Interviewer: The target here is a helix-turn-helix protein from Coprococcus catus, possibly one domain of a longer chain. Its sequence is: MNERRIELEGEIERMKQRLSYNIKRYRKLSRVSQQALADMCGLHRTYISDLENAKCNPTLSVMMVLADCLNVQLEDLLKE
The starting binder, a 75-residue minibinder, is: MSEEEYEEEMKEILEEIRRQPELARAVVLQAKMTGMYRRARELVLEFIRENPGNPELVEGLRKALETIDRLIAEQ

Folding the sequences together gives this model.
Amino acid sequence: MNERRIELEGEIERMKQRLSYNIKRYRKLSRVSQQALADMCGLHRTYISDLENAKCNPTLSVMMVLADCLNVQLEDLLKE
Amino acid sequence: MSEEEYEEEMKEILEEIRRQPELARAVVLQAKMTGMYRRARELVLEFIRENPGNPELVEGLRKALETIDRLIAEQ
């Protein structure tokens, strides 16, 4: 039994939710579609959709590219 | 999009930002999508002048302007 792993998995899920929330806020306020954001970042639209629904665990590289595309700091995407 | 349509949309975005100043950088993404950097800069500056008593808004929009100015210089 590994309670520490279960706790860490919970923290990962919370981080994925924060990422989802912040990506949606910036994108929607900017009036940019998921497809347009994907095109700007060189990502697939379905990947943007999965991120916004907290369905994937993105790599550090993807998070850095996304932050650059959104013109925010990576920290801004992870804030509560 | 026409310049008039762009101005109307940006004004709507700026009004939403007034209510959520932490999202001020959204104007940069909109400017990148449309390519309307100089007009975005003008509209943001005008909005700042219209809202002098809101320091969080002004700070956020000034940082957005720094990014817009850098993108203009890269043209």
What kind of surface does the target offer?

Designer: Helix-turn-helix domains are best known for binding DNA. The site here combines a basic helix end, with the target's R25, R31 and V32 around Y26, L29 and S30, and a greasy patch of A36, L37 and M40. Beside them lies the stretch from D68 to V72, where some backbone is open to hydrogen bonds.

Interviewer: How does the starting binder sit on it, and how solid is this knowledge?

Designer: Its helix 1 lays E9, I13, E16 and I17 along the target's L29 and R31. Its helix 2 puts A26, L29, K32 and M33 over S30, V32 and M40, while the loop between them holds L23 against R25, Y26 and L29. All of this is computed: nobody has made these proteins or tested them, so structures and binding effects alike are predictions.

Interviewer: The first trial is M33→Y, in the binder's helix 2. Is the edit predicted to be favourable or unfavourable for binding?

Designer: Favourable; predicted binding improves, and Y33 joins the working design. M33 packs against the target's V32. Y33 keeps that contact and adds A36, probably because the larger aromatic ring covers more of this nonpolar patch.

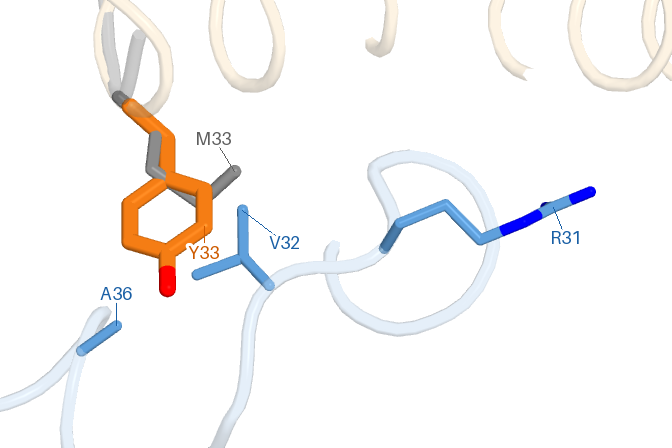
Close-up of M33→Y, with the old side chain in gray, the new one in orange and the target's R31, V32 and A36 in blue. These views use one predicted model apiece and draw its polar contacts as dashes; the discussion ignores those that don't recur across predictions.

Interviewer: Next, L29→E + K32→N, both in helix 2. Does this pair make a weaker binder, by prediction?

Designer: Yes, a far weaker one. In the working design L29 packs on the target's S30, V32 and M40, and K32 packs on M40 while hydrogen-bonding to N71 and the backbone of C69. With the pair in place, the model finds no placement it trusts. A charge at 29 would suit that greasy pocket badly, I infer, but the two edits can't be separated.

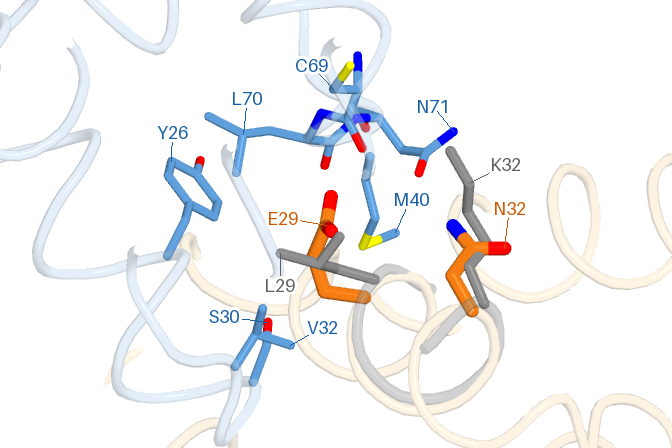
L29→E + K32→N laid onto the earlier design's pose, with the target's Y26, S30, V32, M40, C69, L70 and N71.

Interviewer: On helix 1, E9→L + I13→V. What consequence is predicted for binding?

Designer: Binding becomes weaker, and the pair is dropped. E9 and L9 both pack on the target's R31, but L9 has no negative charge to offer that arginine. I13 touches L29 and R31; the smaller V13 keeps only R31. Either loss could matter, and the trial doesn't say which does.

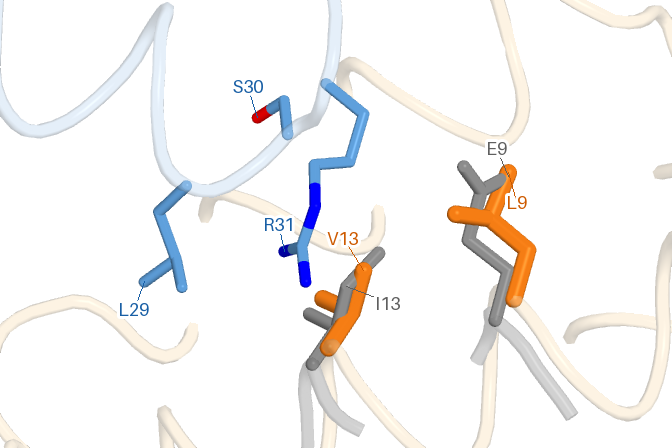
Close-up of E9→L + I13→V, with the target's L29, S30 and R31.

Interviewer: Then E9→H + K32→Y, one edit on each of those helices. Does it outperform the working design in the predictions?

Designer: No, it underperforms by a wide margin. E9 lies against the target's R31, and K32 reaches M40, C69 and N71. The variant has no reliable modelled pose, so its new contacts can't be read. Tyrosine lacks lysine's charged amine, which may cost the polar contacts at 32, though H9 could share the blame.

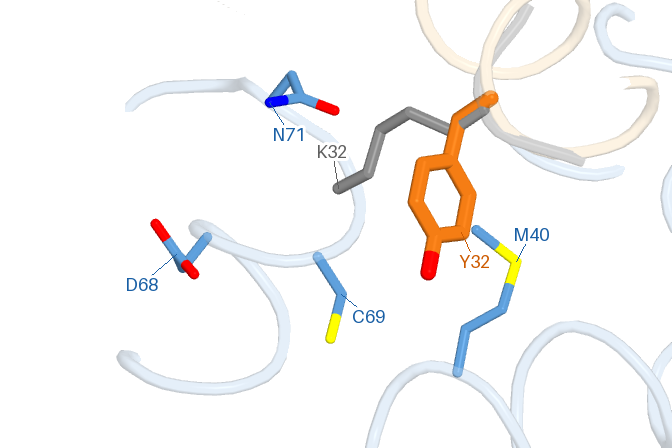
The K32→Y part of E9→H + K32→Y, laid onto the earlier design's pose, with the target's M40, D68, C69 and N71.

Interviewer: Now L23→F, in the loop between helices 1 and 2. Which is expected to bind more tightly, the variant or the working design?

Designer: The variant, so F23 is carried forward. L23 packs on the target's R25, Y26 and L29; F23 keeps all three and adds Y21 and N22. A bigger aromatic side chain plausibly fills this spot better. Nearby acids shift too: E16 gains a salt bridge with R25, while E12 loses one with R31 and E22 one with R25.

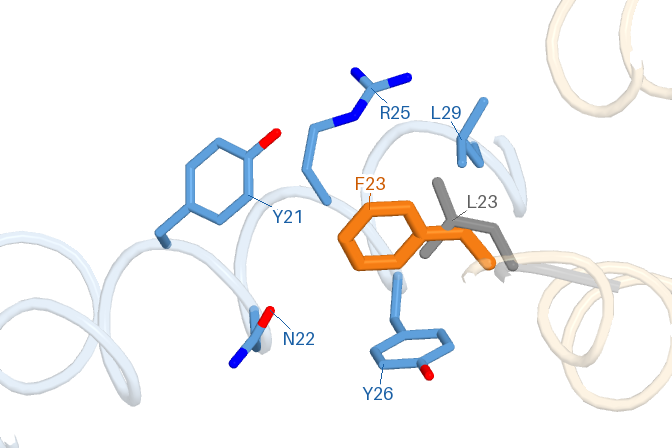
Close-up of L23→F, with the target's Y21, N22, R25, Y26 and L29.

Interviewer: Q20→E + R25→S, in the loop and at the start of helix 2. Is that likely to strengthen binding?

Designer: Yes, likely, and both edits are kept. Q20 hydrogen-bonds to the target's Y21 and R25; E20 forms a salt bridge with R25 instead. The binder's own R25 gives up a hydrogen bond to the backbone of N71, and S25 makes only slight contact there. Added negative charge facing a basic patch is a sensible reason, but the edits came together, so neither earns the credit alone.

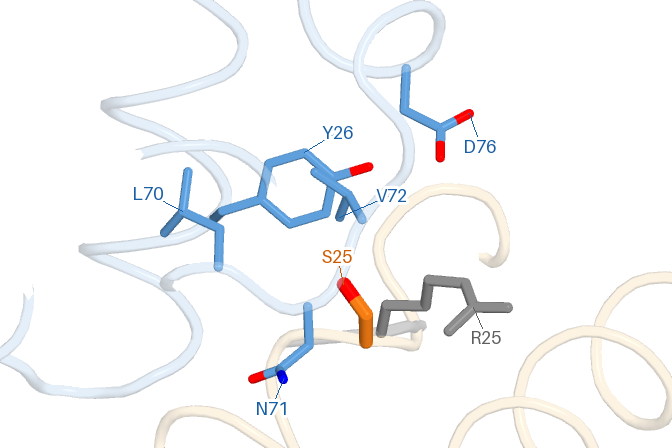
Close-up of the R25→S part of Q20→E + R25→S, with the target's Y26, L70, N71, V72 and D76.

Interviewer: V28→I, in helix 2. Favourable or unfavourable, by prediction?

Designer: Neither; it looks neutral, and V28 stays. Both side chains pack on the target's N71. They are similar in size and greasiness, which fits the result, even though a few contacts made by L29 and K32 drop out of the model.

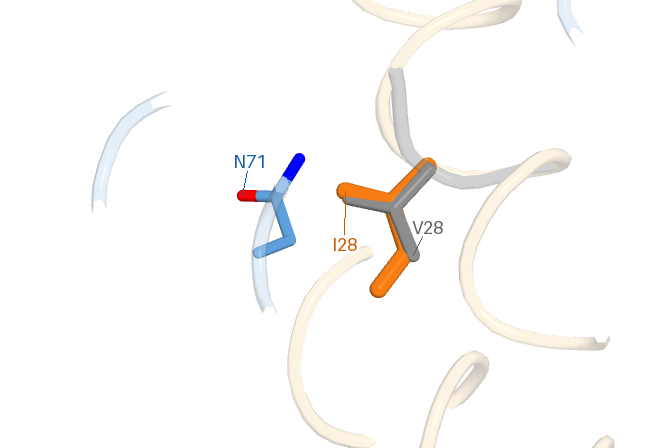
Close-up of V28→I, with the target's N71.

Interviewer: A26→Y + L29→V, also in helix 2. Would this be a weaker binder of the target?

Designer: Much weaker, according to the predictions. A26 is small, packs on the target's L29 and S30, and its backbone hydrogen-bonds to S30. L29 fills the space among S30, V32, L37 and M40. The variant has no dependable pose. Y26 may be too large for a close contact and V29 too small for its pocket, but the pair hides their shares.

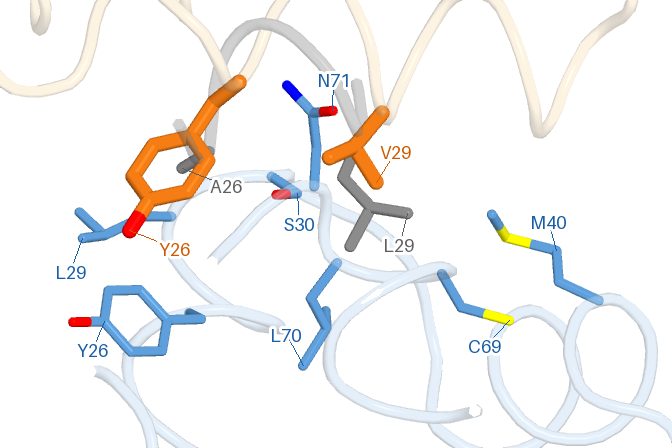
Close-up of A26→Y + L29→V, with the target's Y26, L29, S30, M40, C69, L70 and N71.

Interviewer: E16→I + K32→S, in helices 1 and 2. What does it do to predicted binding?

Designer: It becomes far weaker. E16 has salt bridges with the target's R25 and R31 and packs on L29; I16 keeps only the L29 contact, as an uncharged side chain must lose the bridges. S32 is short, grazes M40 and no longer hydrogen-bonds to the backbone of C69. Both losses look costly, in unknown proportion.

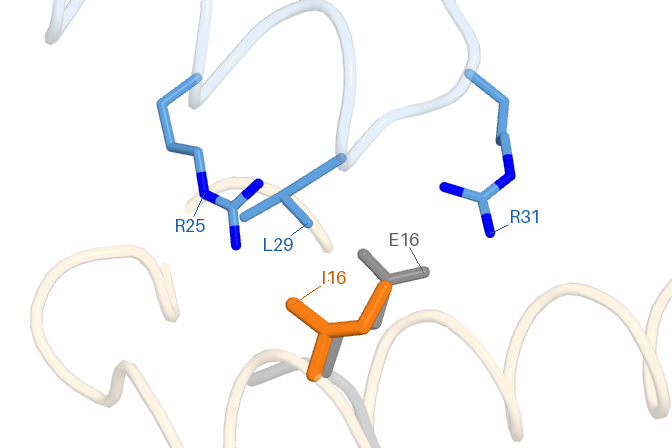
Close-up of the E16→I part of E16→I + K32→S, with the target's R25, L29 and R31.

Interviewer: I13→Y alone, in helix 1. Does it outperform the working design in the model?

Designer: No, it is predicted to do far worse. Oddly, Y13 touches more than I13 did: it adds L29 and S30 to R31, with a hydrogen bond to the backbone of L29. But E9 loses its contact with R31, and E12 and E16 lose salt bridges with R31 and R25. The bulkier ring probably disturbs its acidic neighbours.

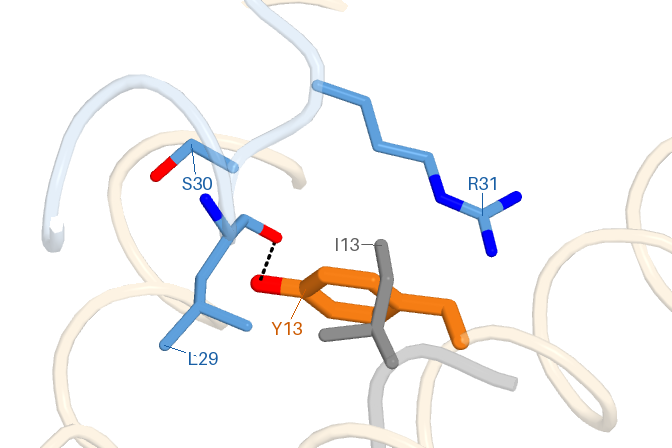
Close-up of I13→Y, with the target's L29, S30 and R31.

Interviewer: V28→W + K32→T, in helix 2. Which should bind more tightly, this or the working design?

Designer: The working design, by a large predicted margin. V28 sits on the target's N71, and K32 on M40 with a hydrogen bond to the backbone of C69. The variant's pose is not trustworthy. T32 is too short to replace lysine's reach and W28 is very bulky; either could be at fault.

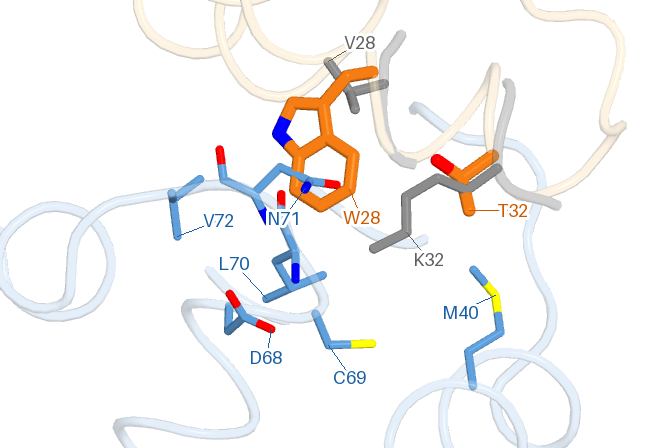
V28→W + K32→T laid onto the earlier design's pose, with the target's M40, D68, C69, L70, N71 and V72.

Interviewer: F23→K + A26→W, loop and helix 2. Likely to strengthen binding?

Designer: No, it probably weakens it greatly. F23 packs among the target's Y21, R25, Y26 and L29, and A26 lies close to L29 and S30. Again no pose can be relied on. A positive K23 beside the target's R25 invites repulsion, and W26 is far larger than alanine, though the trial doesn't weigh one against the other.

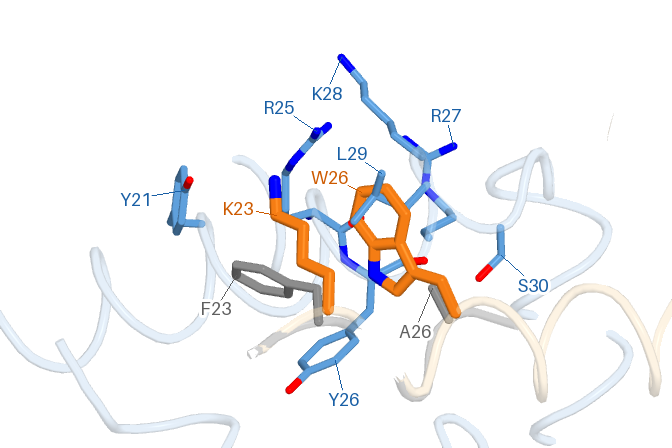
F23→K + A26→W laid onto the earlier design's pose, with the target's Y21, R25, Y26, R27, K28, L29 and S30.

Interviewer: T67→N, in helix 4. Favourable or unfavourable?

Designer: Neither, by prediction, so T67 stays. T67 packs on the target's N71, and N67 just grazes it. Swapping one small polar residue for another at this margin seems to matter little.

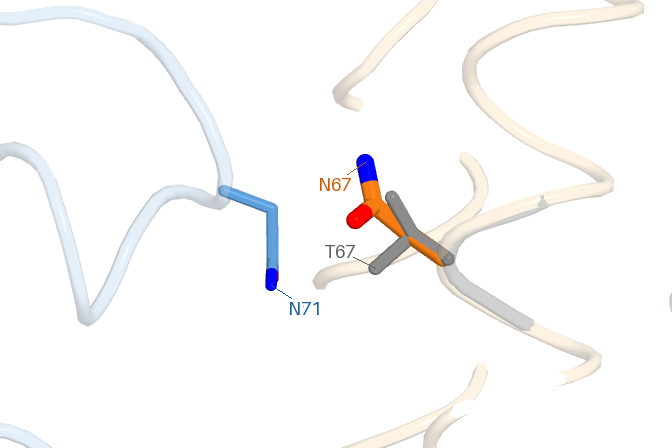
Close-up of T67→N, with the target's N71.

Interviewer: Q30→R + T67→D, in helices 2 and 4. Does that make a weaker binder?

Designer: Not weaker; stronger, the model predicts, and both edits are carried forward. Q30 packs on the target's S30, whereas the longer, charged R30 hydrogen-bonds to the backbone of S30 and R31. D67 makes only faint contact with N71. The new hydrogen bonds are the likelier reason, but D67 was never tried alone.

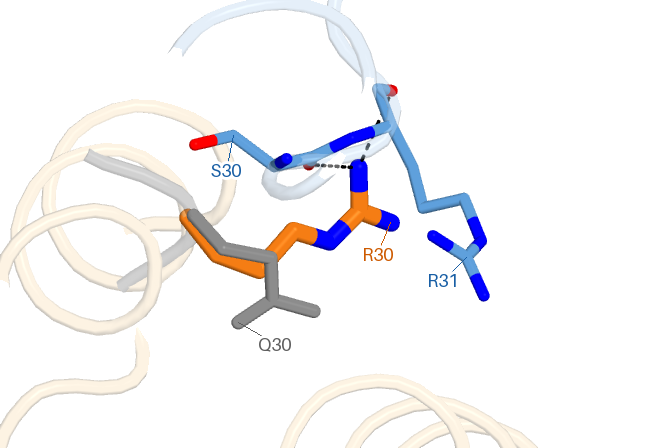
Close-up of the Q30→R part of Q30→R + T67→D, with the target's S30 and R31.

Interviewer: E59→A, in helix 4. What consequence for binding?

Designer: None is predicted, and E59 remains. Neither side chain holds a steady contact with the target, so losing the charge there has little to act on.

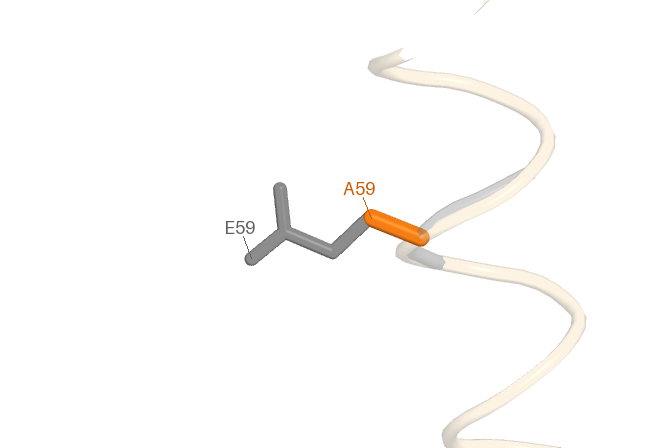
Close-up of E59→A, with no target residue near enough to draw.

Interviewer: Y6→I, in helix 1. Does it outperform the working design?

Designer: No, the two are expected to perform alike, and Y6 is kept. Position 6 has no steady target contact before or after. Elsewhere I13 gains S30 and E16 loses its salt bridge with R25, with no net effect predicted.

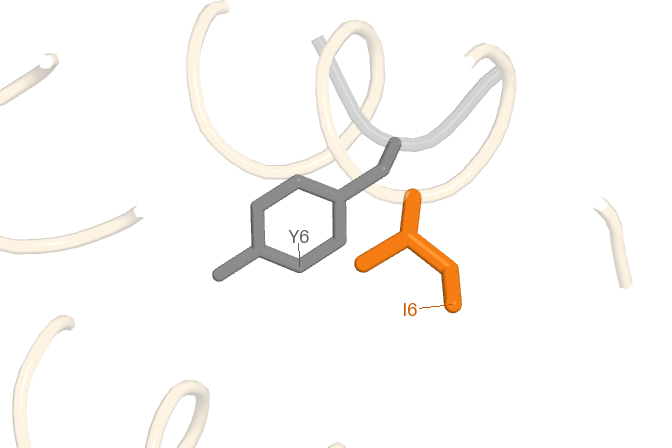
Close-up of Y6→I, with no target residue near enough to draw.

Interviewer: And R39→L, in helix 3: which binds more tightly?

Designer: Neither; they look equivalent in the predictions, so R39 stays. This residue also lacks steady contact with the target, with or without its charge.

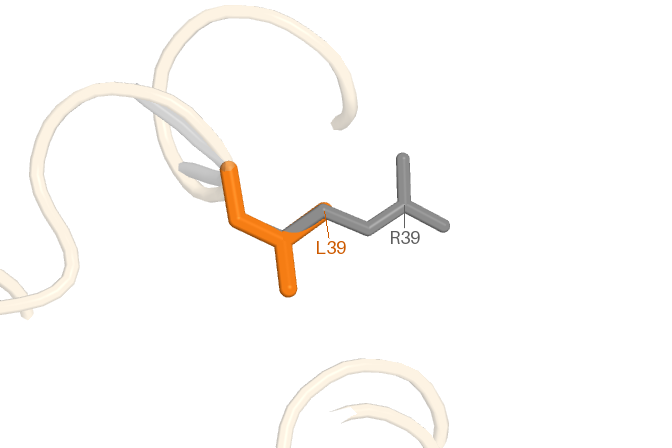
Close-up of R39→L, with no target residue near enough to draw.

Interviewer: So where does the working design end up?

Designer: It is the one reached with Q30→R + T67→D, and it also carries M33→Y, L23→F and Q20→E + R25→S. It is predicted to bind far better than the start, with a confidently modelled interface. Its sequence is: MSEEEYEEEMKEILEEIRREPEFASAVVLRAKYTGMYRRARELVLEFIRENPGNPELVEGLRKALEDIDRLIAEQ

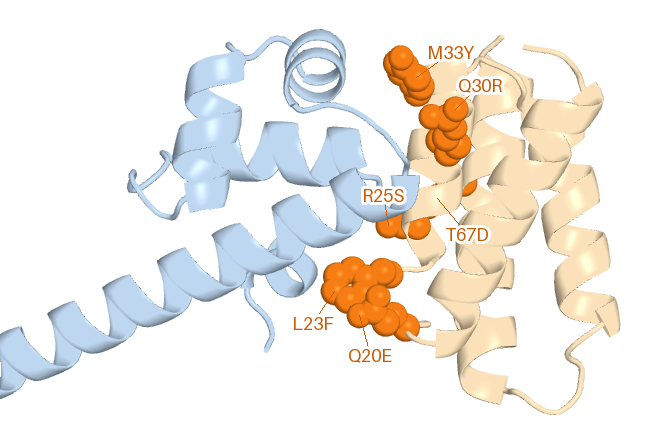
The whole final complex, with the target in pale blue, the binder in pale orange and the side chains that differ from the start as orange spheres.

Interviewer: What does this target want from a binder?

Designer: The predictions favor acids facing its arginines: E16 and E20 pair with R25, and E16 also with R31, where E9 rests. Position 13 suits a mid-sized greasy residue; tyrosine there looks harmful, and valine came out worse alongside E9→L. Position 23 wants a large aromatic, and 33 does well with tyrosine over V32, A36 and M40.

In helix 2, keep A26 small, L29 greasy and full-sized, and K32 long and positive. Every replacement tried at those three fared far worse, but always in a pair, so that advice is strong suspicion rather than proof. R30 appears useful for reaching backbone, with the same caveat. Position 28 accepts valine or isoleucine, while tryptophan is doubtful.

Avoid putting positive charge beside the target's R25, or bulk where the helices sit close. Expect little from positions that never touch the target, such as 6, 39 and 59.